# A nanobody against a DUF541 domain-containing protein

A phenylalanine on a loop of the target, a DUF541 domain-containing protein, stood out in a site otherwise rich in glutamate and threonine. Every structure and binding outcome described here was a computational prediction, not a measured result.

Target sequence: MERDTEFAVSREGTTLVTLHEGSDTTARDEATAELTETLERLTDEGTIADWTVDGAEVYEHPAGPFDPYTITVGFAVTVTVTADDADRAVEIGANAIDDALERAEVESISYTTSPAASAS

Starting nanobody (VHH) sequence: QVQLQESGGGLVQPGSSLRLSCAASGFTFSDYRMHWVRQAPGKGPEWVSSIRGRGGRANYATSVKGRFSISRDNPSKTLYLQMNSLRPEDSAVYYCARTASKSNFGRNGGLGYRGQGTQVTVSS

Computed backbone of the complex, before any changes:
Amino acid sequence: MERDTEFAVSREGTTLVTLHEGSDTTARDEATAELTETLERLTDEGTIADWTVDGAEVYEHPAGPFDPYTITVGFAVTVTVTADDADRAVEIGANAIDDALERAEVESISYTTSPAASAS
Amino acid sequence: QVQLQESGGGLVQPGSSLRLSCAASGFTFSDYRMHWVRQAPGKGPEWVSSIRGRGGRANYATSVKGRFSISRDNPSKTLYLQMNSLRPEDSAVYYCARTASKSNFGRNGGLGYRGQGTQVTVSS
């Protein structure tokens, strides 16, 4: 039986949030809060180990008074996995991150870096 | 299934106040962000205000900020809009609206349901 190691596997990316707000500032703040609360829930459930939320930028401004904002919000997510080497850990961890975000209905994800693993 | 019923509109003079109510049923009220939107005769709809499902942060269109206050009572499944210092340009049908889904991610943050509306007329 091979000896397994615990790895921390991270992915960075962006997601879109669509919401009605009165200003760029409130739209960015609300979009940030939406993702933050979602990632906090995943951490509380033990689905992910750690997260950060960074940068929120207006992707599409409302075209008229009824139209919503679309905001790009950046993030990093980390899971802990057990594997016999880093390459396997990356594969397992990246899939676990994808599954966690999909289950939380985080959509329109664009990953900005390759998944990275480090032994913990 | 999803049902939203607005009430509390009326004919008032400029400077008056009104409080609109919206009774919600057919869904878990506290899970959803709720909105007020309005539509004046001959114009497209205009977003007015929103409030998160568990309360807390409320947001407003610049045309009503400082005059209108949104609130909700989750136990009674009721959304409110307190409208102060009403102006003739506030005259519209006001609709209570719910997002299409609980999630605002991707393009899912759009409004999916609204009630029949309540008429607010501000006139001398």

Residues are numbered sequentially along each chain, not by an antibody scheme. That phenylalanine, target F66, lay against binder V37, P45 and L111. Arginines in the binder's first and second variable loops, CDR1 and CDR2, faced an acidic patch including target E21, E30, E34 and E37. CDR3 made backbone hydrogen bonds to the target strand at L16 and T18. Each variant was made from, and compared with, the best design so far, called the parent.

## CDR1 and the acidic patch

The binder mutation R33→K left the design about level with its parent. Arginine had formed salt bridges with target E21, E30 and E34, whereas lysine paired only with E21. Its compact charged group spanned less of the patch, but the wider network appeared dispensable.

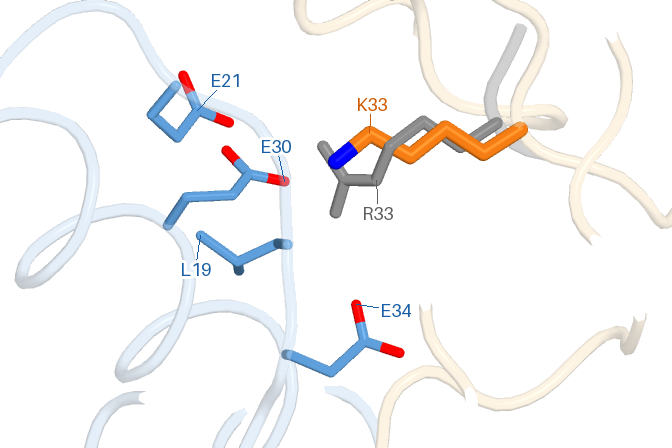
R33→K beside target L19, E21, E30 and E34, with the old side chain in gray, the new one in orange and target residues in blue. Only one of the repeated predictions is pictured each time, with dashes for its possible hydrogen bonds; the text counts only contacts that most of the models share.

## CDR3 along the target strand

Combining S103→H with N104→Y had a neutral predicted effect. Serine had hydrogen-bonded to the backbone of target E105, and histidine both bonded to that residue and rested against it. Tyrosine preserved the contact with target E34 and the backbone bond to T18, which requires no particular side chain. Binder R33 lost its salt bridge to E34.

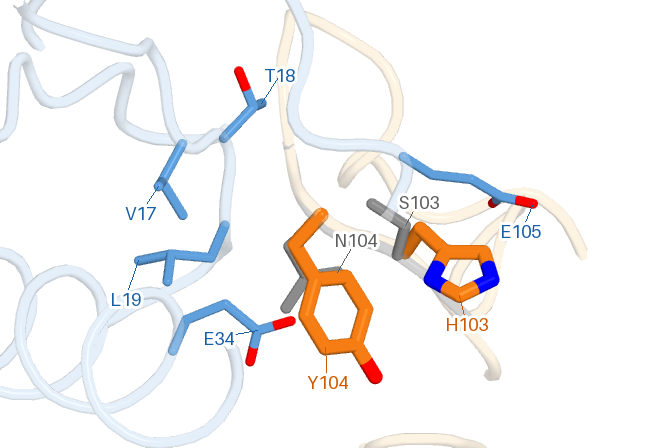
S103→H and N104→Y with target V17, T18, L19, E34 and E105.

A variant carrying S103→G and G109→Y was less likely to bind, by the model. In the parent, S103 bonded to target E105, and G109 only grazed target T18 and H20. The variant could not be placed reliably, so its contacts offered no explanation. Glycine may have loosened the loop, or tyrosine may have crowded it.

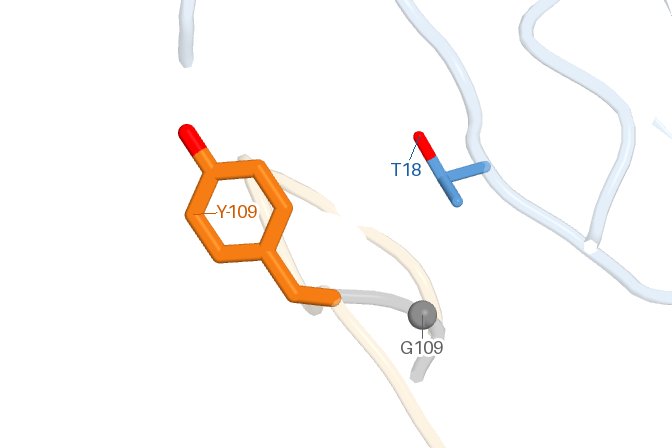
G109→Y near target T18, with the variant superimposed on the parent's pose.

## Polar side chains of CDR2 and CDR3

With R57→Q in CDR2, expected binding stayed about the same. Glutamine still lay against target E30 but gave up the salt bridges to D29 and E30. Such pairs often contribute little when water competes for the charges, which may have applied here.

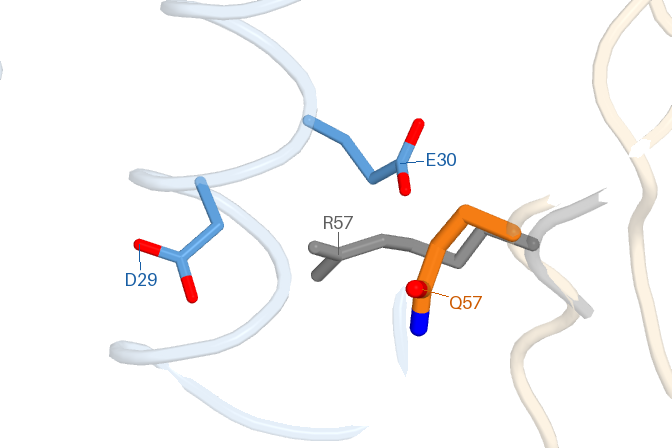
R57→Q beside target D29 and E30.

N108→L in CDR3 was neither superior nor inferior by the score. Leucine's side chain cannot form hydrogen bonds, and the bond to target E107 dwindled to a faint touch. Binder S103 gained packing against target E105, while binder R33 lost its bridge to E21 and binder N59 its bond to E30.

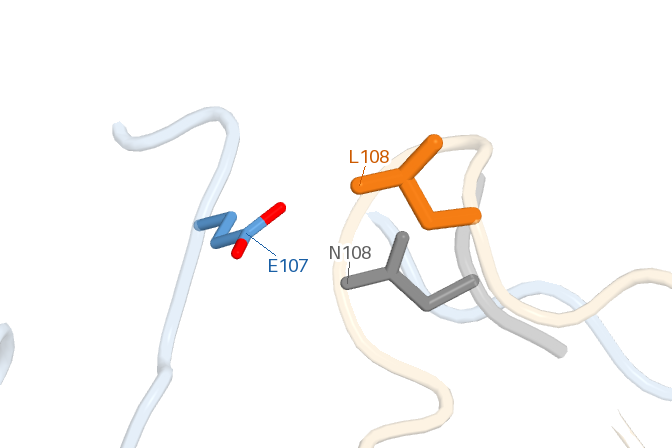
N108→L beside target E107.

The paired mutations R57→G and R107→S made little difference to predicted binding. Position 57 lost its salt bridges to target D29 and E30, and position 107 its bridge to target E60, leaving only glancing contacts. Binder R33, W47 and S103 also lost interactions, with target E21, G22 and E105 respectively. Neither replaced arginine seemed essential, even against so acidic a surface.

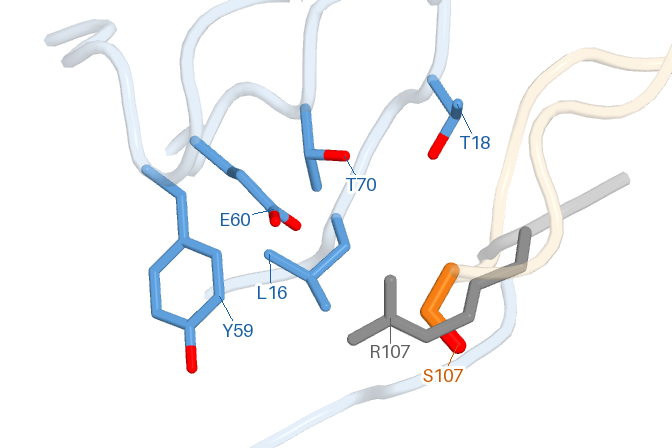
R107→S with target L16, T18, Y59, E60 and T70.

## The pocket and the neighboring helix

For S103→D together with F105→V, the predicted effect was strongly negative. Binder F105 had occupied a pocket between strand and helix, lined by target T15, V17, E34, L35, T38, E105 and V106. The model found no dependable arrangement for the variant. Valine was probably too small to fill the pocket, and aspartate may have been repelled by target E105, but their shares could not be separated.

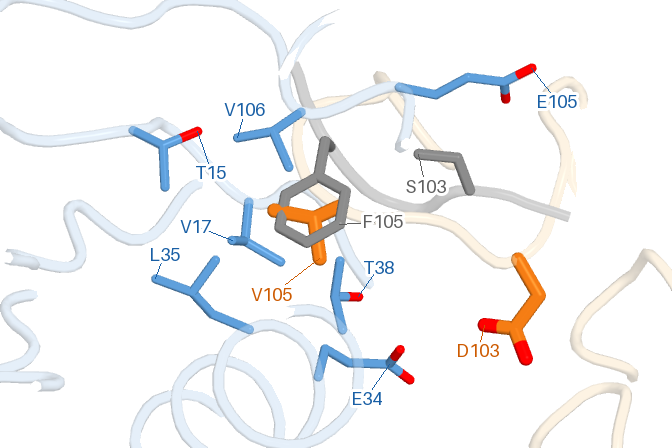
F105→V and S103→D with target T15, V17, E34, L35, T38, E105 and V106.

R33→Y produced a variant about as likely to bind as the parent, by the model. In place of salt bridges to target E21, E30 and E34, tyrosine leaned on E34 and hydrogen-bonded to it. This suggested that position 33 did not require a positive charge. The starting design remained the parent.

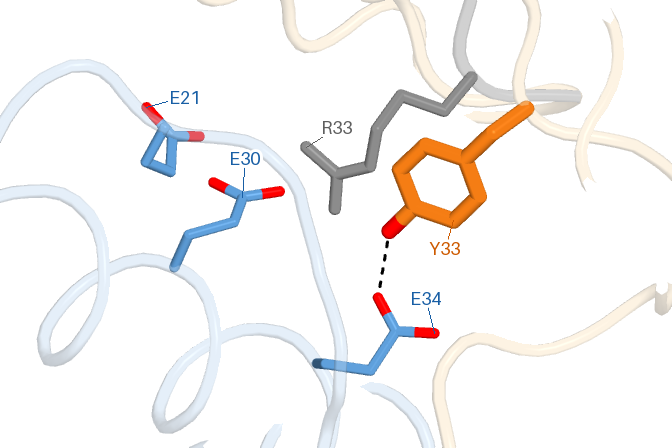
R33→Y beside target E21, E30 and E34.

## The margins of the interface

G109→V was expected to give a stronger binder, and this variant became the parent. The contacts did not explain why: glycine had skimmed target T18 and H20, and valine merely brushed T18. Binder R33 also lost its bridge to target E21, and binder W47 its packing against G22. Valine may have restrained CDR3 without the bulk of the tyrosine tried earlier.

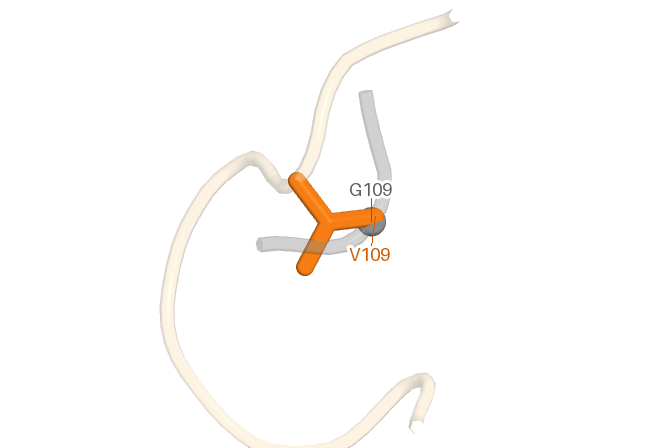
G109→V, with the previous binder superimposed on the new pose and no target residue near enough to draw.

The CDR2 mutation G55→N had no clear predicted effect and was not kept. Neither glycine nor asparagine made lasting contact with the target, consistent with a position outside the interface.

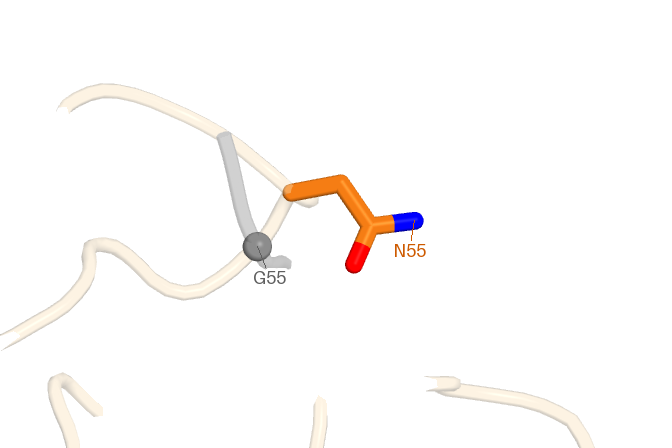
G55→N, with no target residue within drawing distance.

## CDR2 at the helix and CDR3 in the pocket

R52→K was superior by the score and was carried forward. In this parent, arginine formed salt bridges with target E30, E34 and E37; lysine retained those with E34 and E37. The contacts alone did not account for the gain, though the slimmer lysine may have fitted more comfortably between these glutamates, a helical turn apart.

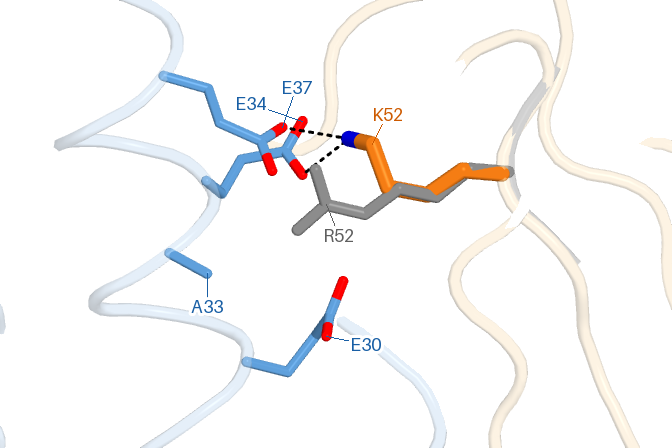
R52→K with target E30, A33, E34 and E37.

Introducing S50→Y and F105→Y made the design far less likely to bind, by the model. Position 50 went from scarcely reaching target H20 to packing and hydrogen bonding with E21. Binder Y105 stayed in the pocket and bonded to target T38 and the backbone of E34, while binder R57 and N104 lost packing against E30 and E34 respectively. The new bonds may not have repaid the cost of burying a hydroxyl, or the ring at position 50 may have shifted the binder. Neither mutation was tested alone.

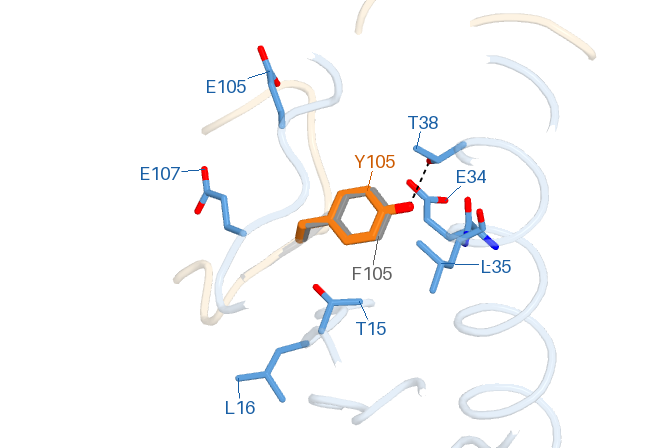
F105→Y with target T15, L16, E34, L35, T38, E105 and E107.

## The strand edge and the helix face

The variant with G106→E and L111→S was expected to be a weaker binder. Glycine's backbone bonds to target L16 and T18 disappeared, and the new glutamate sat near target E107, also negative. Serine lost leucine's packing against target H20 and F66. The loop appeared to slip along the strand, as binder F105 and R107 took over backbone pairing with T18 from N104. Repulsion, altered pairing and lost hydrophobic contact could all have contributed.

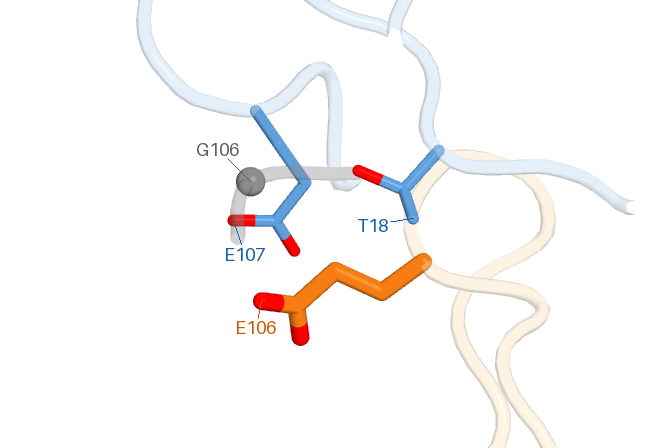
G106→E near target T18 and E107, with the parent superimposed on the variant's pose.

K52→N had a negative predicted effect. The salt bridges to target E34 and E37 vanished, and the shorter, neutral asparagine held no stable contact. New hydrogen bonds from binder N59 to E30 and binder N104 to E34 evidently did not compensate, and binder H35 and R107 lost contact with target H20 and Y59 respectively. Position 52 seemed to need reach and positive charge, best supplied by lysine.

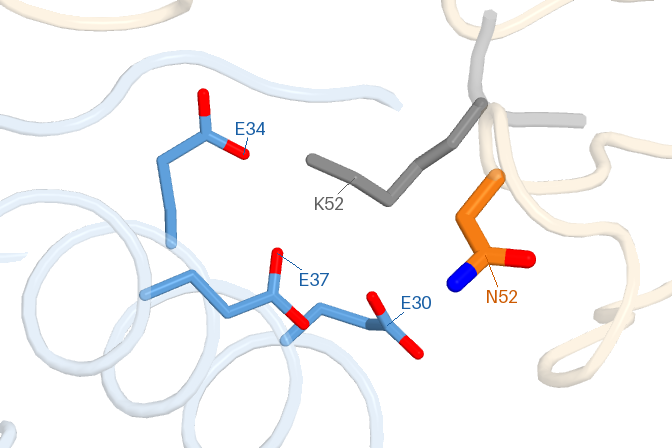
K52→N beside target E30, E34 and E37.

R107→I with N108→Q made binding more likely, by the model, and both mutations were kept. Isoleucine retained arginine's packing against target L16 while giving up its contacts with Y59 and the salt bridge to E60. Where asparagine had hardly reached target T18, glutamine settled against it and added a backbone hydrogen bond. Binder N59 lost its bond to target E21. A closer fit along the strand was a plausible cause, though neither mutation could take the credit alone.

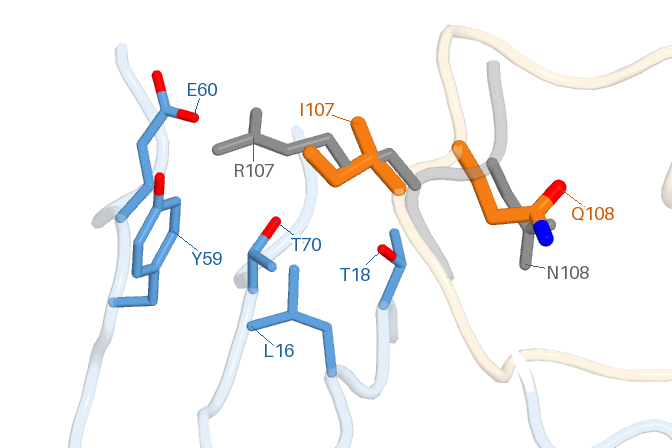
R107→I and N108→Q with target L16, T18, Y59, E60 and T70.

## The whole interface

The best design overall carried R52→K, R107→I, N108→Q and G109→V. It was far superior to the start by the score, although the model had only moderate confidence in its interface.

Final sequence: QVQLQESGGGLVQPGSSLRLSCAASGFTFSDYRMHWVRQAPGKGPEWVSSIKGRGGRANYATSVKGRFSISRDNPSKTLYLQMNSLRPEDSAVYYCARTASKSNFGIQVGLGYRGQGTQVTVSS

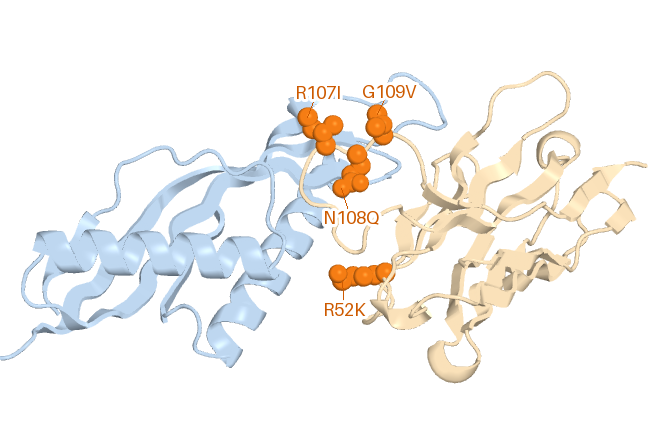
The final complex, with the target in pale blue, the binder in pale orange and side chains that differ from the start as orange spheres.

The predictions favored a CDR3 that placed phenylalanine at 105 in the pocket by target V17 and L35, with the backbones of 104 and glycine 106 paired to the target strand. They favored isoleucine and glutamine together at 107 and 108, followed by valine at 109. Binder V37, P45 and L111 gave target F66 a hydrophobic seat, and W47 lay against target H20 and E21, although none of these was varied alone.

At the acidic helix, the predictions favored lysine at 52, while positive charge at 33, 57 and 107 was replaceable. They disfavored a short, neutral side chain at 52. The other changes to avoid were seen only in pairs: valine at 105 with aspartate at 103, tyrosines at both 50 and 105, glycine at 103 with tyrosine at 109, and an acid at 106 with a small polar residue at 111.